# Designing a nanobody against an Aeromonas winged helix-turn-helix protein

The target is a winged helix-turn-helix domain-containing protein from Aeromonas.

Target sequence, possibly a single domain: MDPDHAPHLHAFGRFVLDSKQLTLTRSQDGNPTSVRVSAAEARLLHFFLTHAGCLHSKETLLAIGWDGRPVSASSLPVAIANLRRYLDTPEQEAVIRTLPRQGYLLMLSPAAMQAIPTTSPPP

Starting nanobody, numbered sequentially rather than by an antibody scheme: QVQLVESGGGLVQAGGSLRLSCAASRSTSRIWIMGWYRQAPGKQRELVADINIDGDAKYADSVKGRFTIARDNAKNTAYLQMNSLKPEDTAVYYCNAIILGRGLEELWGQGTQVTVSS

Modelled complex:
């Protein structure tokens, strides 16, 4: 018996990435809706999900998304912008952050996206 | 074929409590989201509460603070604790689940009547 019988379905919060059918499904108020994603977008999102919280260079993400094929300079920024649009929900369950000059990372928890702890007490 | 088995409905006085349960009829792939919808006569079906695979729950505004949803992933079962019931809560309550099989598969229970008398 194969214990991992749905390896192409990647659930996180109220999203499911289907890396075989190239869809991202989101459930909002109990009503699932799907968008089609590109192969590059699916590969990038899957890579982010399996390495959540880790910083990834632009070079790494280019290699993951396009299988090492040469692509235009705008390919990665466009893919990231699309992924951000698909993931944009009030719950902020999944947020792709840019670290200028360093790359991108995915945060999967709203609490993990909060600001650095402060020692300044309120008045 | 997987089916959802619902229980726990009935007649209760206003201010009372009921607990609904919903179980998958056999072990299946992971259940992504489980929850309840309700439909009163002459009204459209509305989401009451659901709970995702990570245990994060959402509620309709009309039930917040009175209803609590929980899930037991080992038993593929969800529970809806309904407290401080009002006549406006009278409806048929339908369990819903979306499972991760070969694709996303949506399942509906047959419905259970909840009647809250004034």
């Amino acid at each position: 018996m194969d214990p991992d019988h749905a390896p192409h379905l990647h659930a996180f919060g109220r999203f499911v990435l289907d890396s075989k059918q190239l869809t991202l499904t989101r459930s909002q108020d109990g009503n699932p809706t799907s968008v089609r994603v590109s192969a590059a977008e699916a590969r990038l999102l899957h890579f982010f999900l399996t390495h959540a919280g880790c910083l990834h260079s632009k070079e790494t993400l280019l290699a993951i998304g396009w299988d090492g094929r040469p692509v235009s300079a705008s390919s990665l920024p466009v893919a990231i912008a699309n992924l951000r649009r698909y993931l944009d929900t009030p719950e902020q369950e999944a947020v792709i952050r840019t670290l200028p000059r360093q790359g991108y990372l995915l945060m999967l928890s709203p609490a993990a996206m909060q600001a650095i702890p402060t020692t300044s007490p309120p008045p | 074929q997987v089916q959802l088995v619902e229980s726990g409905g009935g007649l209760v006085q206003a201010g009372g409590s009921l607990r609904l349960s919903c179980a998958a009829s056999r072990s299946t792939s992971r259940i992504w989201i489980m929850g309840w919808y309700r439909q009163a006569p002459g009204k459209q079906r509305e989401l009451v509460a659901d709970i995702n695979i990570d245990g994060d729950a959402k509620y309709a505004d009309s039930v917040k603070g009175r209803f609590t949803i929980a899930r037991d992933n080992a038993k593929n079962t969800a529970y809806l604790q309904m407290n401080s019931l009002k006549p406006e809560d009278t409806a048929v309550y339908y369990c819903n689940a979306i499972i991760l099989g070969r694709g996303l598969e949506e399942l509906w229970g047959q419905g259970t009547q909840v009647t809250v008398s004034s």

All structures and binding outcomes here are computed predictions, not measurements.

## Round 1: D56T

Binder D56, in CDR2, hydrogen-bonds through its backbone to target R14 and sits near the like-charged target E93. What does a neutral threonine do?

Prediction: Computed binding stays about level, and the starting design remains the incumbent, the best so far. T56 keeps the backbone bond and removes the charge conflict, but binder D54 loses its hydrogen bond to target G13. The two effects may cancel.

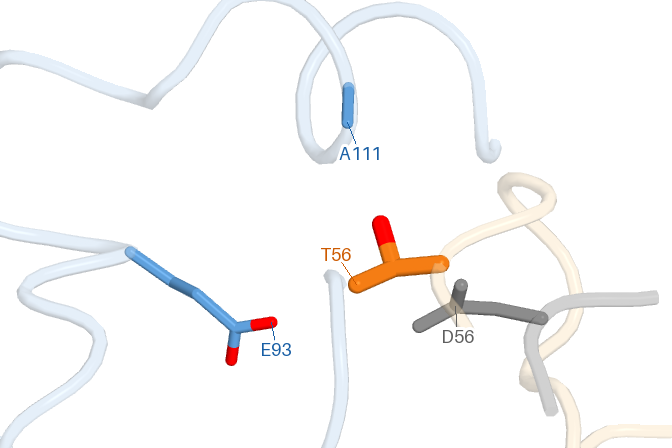
D56T beside target E93 and A111, with the old side chain gray, the new one orange and target residues blue. The close-ups each come from a single predicted structure, whose polar contacts are dashed; the text counts only contacts that most of the models share.

## Round 2: I53L

Binder I53, also in CDR2, only grazes target G13. Does switching to its isomer leucine matter?

Prediction: The modelled interaction gets stronger, and I53L is carried forward. L53 has no consistent target contact, and binder N52 stops packing against target R14, so the contacts do not explain the gain.

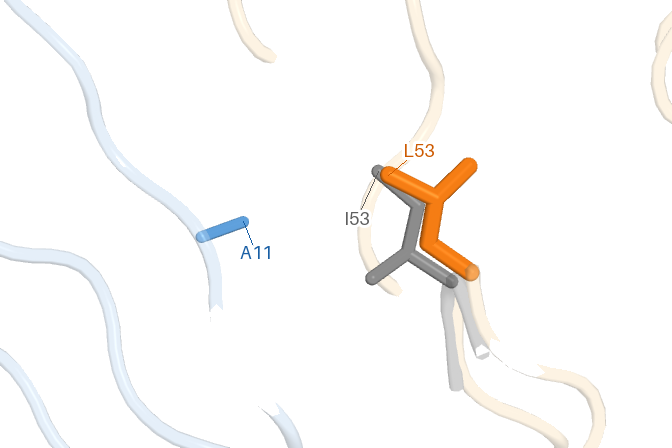
I53L near target A11, with the old binder superimposed on the new pose.

## Round 3: L53V

The incumbent's L53 has no lasting hold on the target. How does the smaller valine compare?

Prediction: Computed binding goes down, so leucine stays. V53 just brushes target A115. Valine and isoleucine both branch at the beta carbon and both trail leucine, suggesting that this loop position dislikes branching close to the backbone.

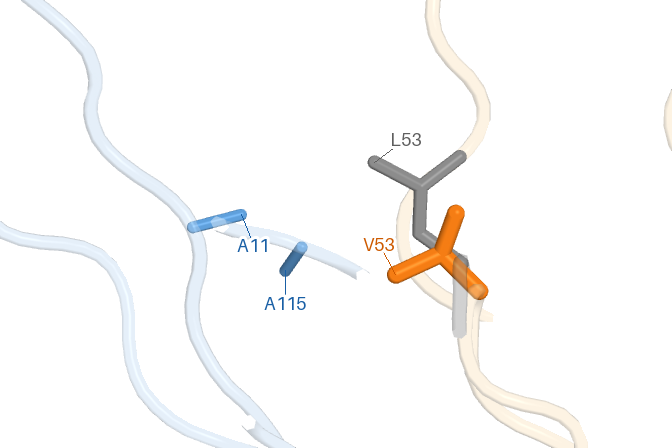
L53V with target A11 and A115.

## Round 4: A57D

Binder A57, in CDR2, lightly touches target R14. What follows from placing an acid near that arginine?

Prediction: The modelled interaction hardly changes, and the mutation is not kept. D57 makes the same marginal contact and forms no salt bridge, perhaps because it is poorly oriented for one.

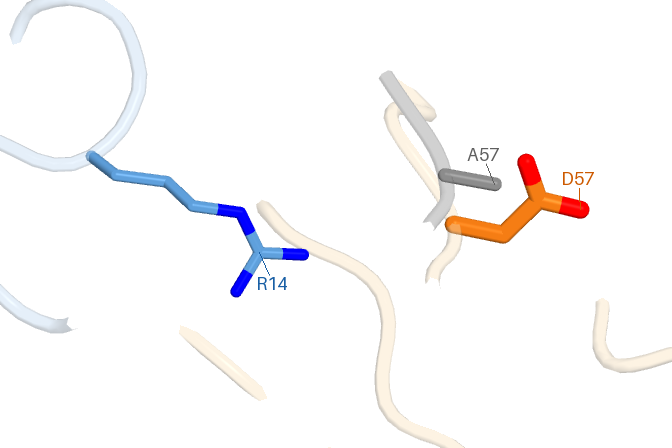
A57D beside target R14.

## Round 5: K58G

Binder K58, in CDR2, forms a salt bridge with target E91 and lies against target R14 despite their shared positive charge. What happens without its side chain?

Prediction: Computed binding falls sharply, and K58 is retained. The variant cannot be placed reliably on the target, so its contacts are unknown. Losing the salt bridge and packing is a likely cause, and glycine may also loosen the backbone.

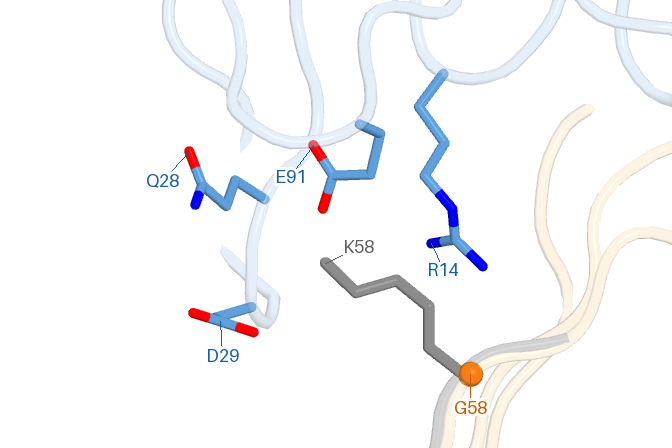
The K58G variant overlaid on the earlier design's pose, with target R14, Q28, D29 and E91.

## Round 6: L53Y

Binder L53 still lacks a steady partner on the target. What does a large aromatic side chain with a hydroxyl group do here?

Prediction: Computed binding goes up, making this the new incumbent. The pose shifts, and Y53 hydrogen-bonds to the backbone of target G13 and Q114 while packing against G13 and the stretch from Q114 to P117. Binder R30, L47 and N52 gain packing with target I116, G30 and R14, respectively. Tyrosine probably helps by bridging two target segments that the smaller residues scarcely reach.

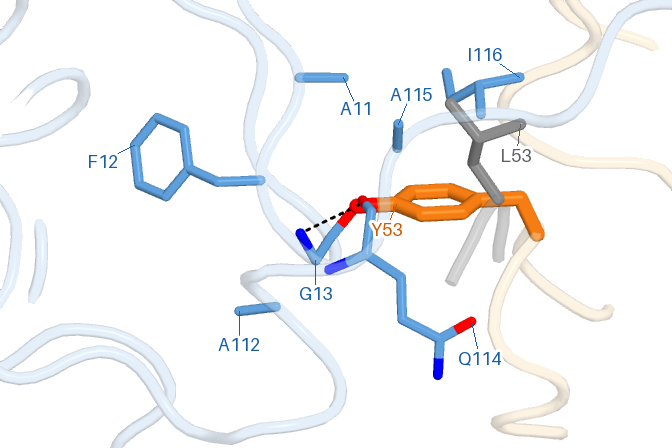
L53Y among target A11, F12, G13, A112 and Q114 to I116.

## Round 7: G103H

Binder G103, in CDR3, makes only glancing contact with target L9. What comes of adding a histidine ring?

Prediction: The modelled interaction gets weaker, and glycine stays. H103 engages L9 no further, while binder Y53 loses its backbone bonds to target G13 and Q114 and its packing on Q114. The added bulk may alter how the whole nanobody sits.

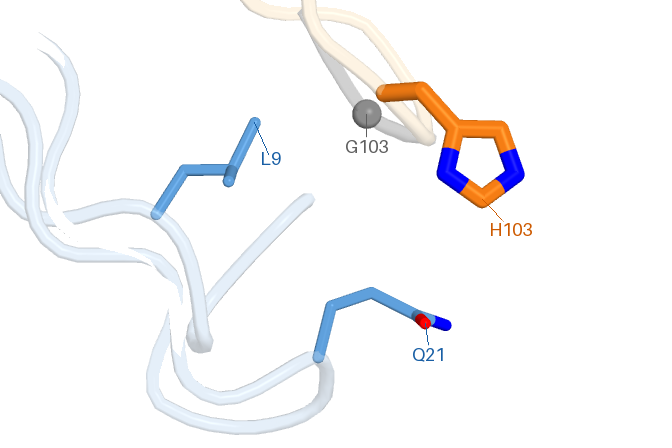
G103H with target L9 and Q21.

## Round 8: E106R

Binder E106, in CDR3, has no regular contact with the target. How does reversing its charge play out?

Prediction: The result is a stronger modelled interaction, and E106R joins the incumbent. R106 hydrogen-bonds to the backbone of target G30, although binder Y53 loses its packing on target P117. Arginine is long and can donate a hydrogen bond to a backbone carbonyl, which plausibly accounts for the gain.

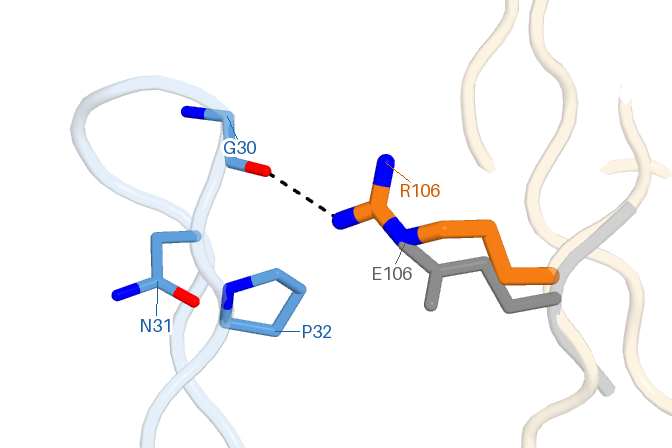
E106R beside target G30, N31 and P32.

## Round 9: D54T

Binder D54, in CDR2, rests on target A111, close to the negative charge of target E93. What does threonine change?

Prediction: Computed binding rises, so D54T is kept. T54 packs against target A111 and Q114, binder Y53 regains target P117, and framework N76 hydrogen-bonds to target T119. Reduced repulsion and added packing probably both contribute. The same substitution at binder position 56 makes little difference, so removing an acid near E93 does not always suffice.

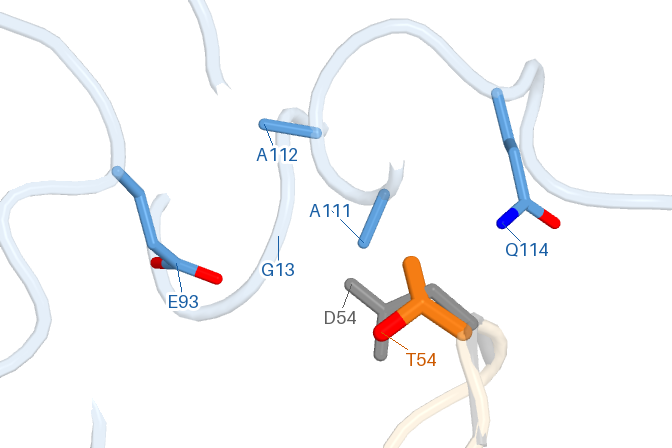
D54T with target G13, E93, A111, A112 and Q114.

## Round 10: R30W

Binder R30, in CDR1, hydrogen-bonds to the backbone of target A6 and L9 and lies against target I116 and T118. How does tryptophan fare in its place?

Prediction: The modelled interaction weakens, leaving the incumbent unchanged. W30 packs against target H5, A11 and P117, and binder G101 gains a backbone bond to target A6. However, the arginine's hydrogen bonds disappear, as does the bond from binder Y53 to target Q114, and binder W32 and L47 lose some packing. The new contacts apparently cannot repay those losses.

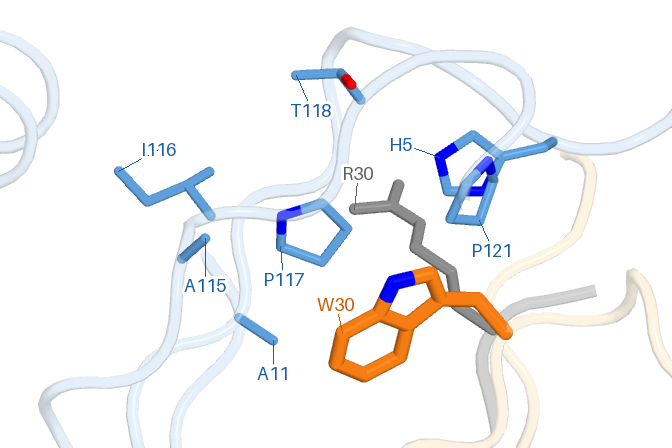
R30W among target H5, A11, A115 to T118 and P121.

## Round 11: S29M

Binder S29, in CDR1, hydrogen-bonds to target D4 through both backbone and side chain. What is the effect of a nonpolar methionine?

Prediction: Computed binding is essentially unchanged, and serine stays. M29 gives up those bonds and merely skims target P117, T118 and T119. The bonds may be worth little because water can replace them on this target loop.

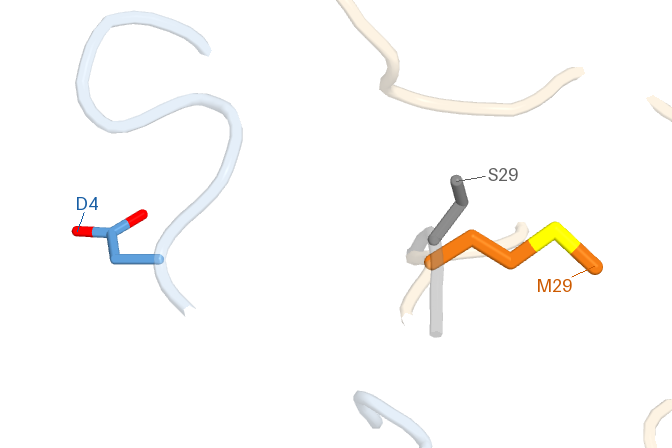
S29M beside target D4.

## Round 12: L104P

Binder L104, in CDR3, packs against V16 and T25 on the target's strands. What happens with proline?

Prediction: Computed binding drops, and the mutation is discarded. P104 keeps target T25 but loses V16. Its compact ring probably covers less of this surface and may also constrain the loop.

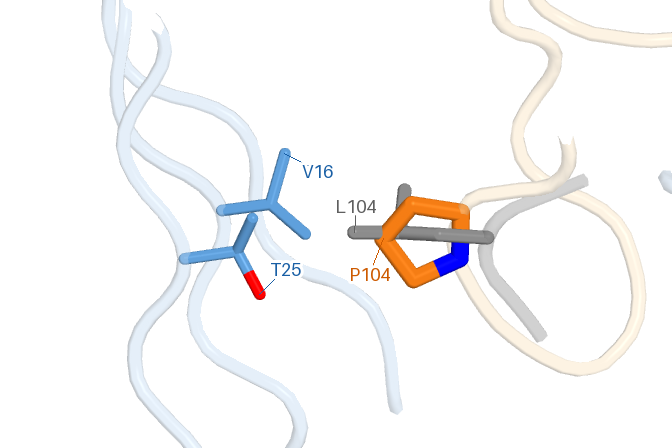
L104P with target V16 and T25.

## Round 13: L104Y

The incumbent's L104 still spans target V16 and T25. How does the larger tyrosine do?

Prediction: The modelled interaction gets weaker, so leucine remains. Y104 leaves both residues for target P32, and binder N76 loses its bond to target T119. Together with proline, this suggests a patch suited to a medium-sized aliphatic side chain.

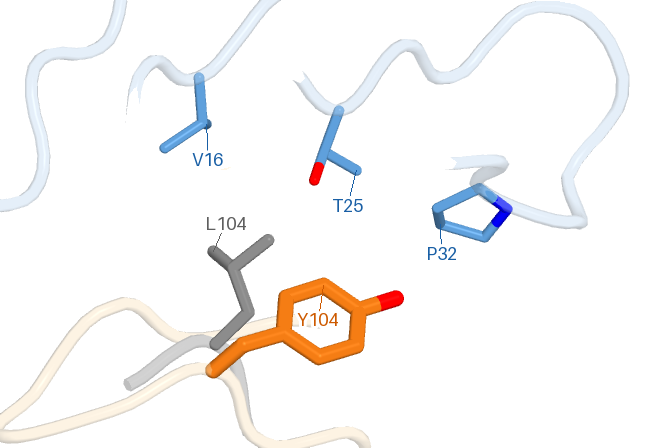
L104Y with target V16, T25 and P32.

## Round 14: I33H

Binder I33, in CDR1, has only faint contact with target R14 and S27. What does a polar histidine do there?

Prediction: Computed binding goes down, and isoleucine is retained. H33 hydrogen-bonds to and packs against target S27, and other contacts appear, including a bond from binder T28 to target D2. Meanwhile, binder N52 loses its bond to target G13, and binder L47 its packing on target G30. Those losses may matter more, but the contacts alone do not settle why.

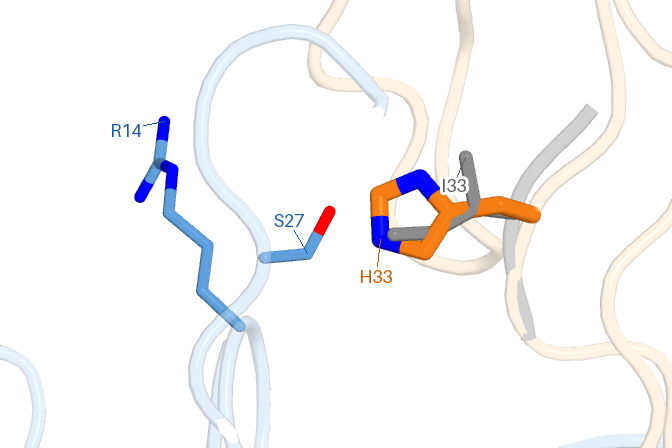
I33H beside target R14 and S27.

## Round 15: S27G

The binder's own S27, in CDR1, hydrogen-bonds through its backbone to target T119. Does trimming it to glycine matter?

Prediction: The modelled interaction stays much the same, and the incumbent stands. G27 makes no persistent target contact, suggesting that the lost bond contributes little.

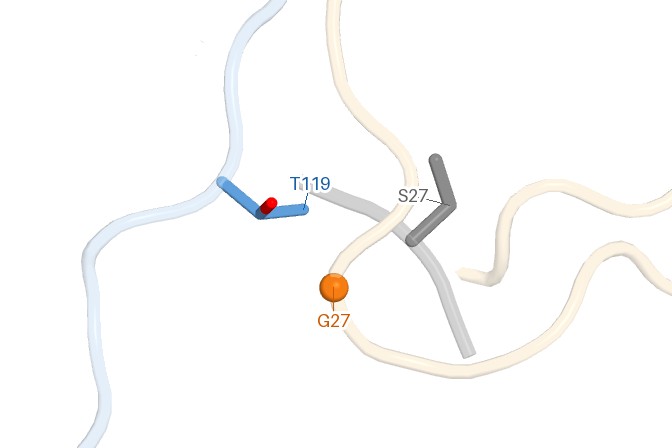
S27G near target T119.

## What the predictions favor

The best design carries I53Y/D54T/E106R, and its predicted binding is far stronger than the starting nanobody's, with a confidently modelled interface.

Final sequence: QVQLVESGGGLVQAGGSLRLSCAASRSTSRIWIMGWYRQAPGKQRELVADINYTGDAKYADSVKGRFTIARDNAKNTAYLQMNSLKPEDTAVYYCNAIILGRGLERLWGQGTQVTVSS

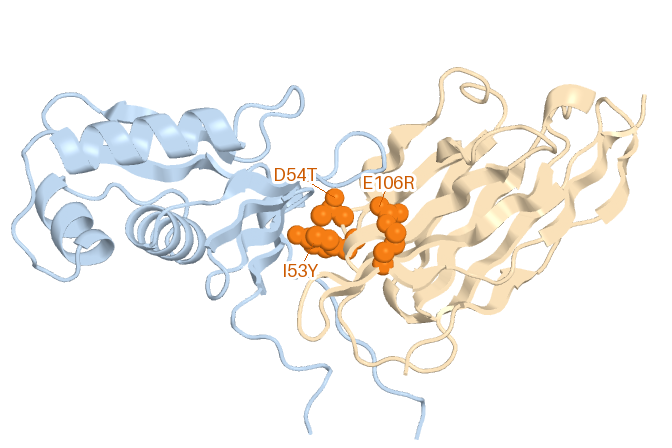
The final complex, with the target pale blue, the binder pale orange and the I53Y/D54T/E106R side chains as orange spheres.

The predictions favor a binder that reaches the backbone of the target's loops. In CDR2, that means tyrosine at 53 to bridge target G13 and the segment around Q114, a small neutral threonine at 54 near target E93, and lysine at 58 to pair with target E91. Arginines at binder positions 30 and 106 supply long hydrogen-bond donors, while leucine at 104 fits target V16 and T25.

Other modelled contacts persist from start to finish but are untested by mutation: binder W32 lies across the target's strands, Y37 bonds to target G30, D50 pairs with target R14, and L100 covers target L9 and V16.

Above all, the predictions disfavor stripping binder K58 to glycine. They also count against beta-branched residues at 53, tryptophan at 30, histidine at 33 or 103, and proline or tyrosine at 104.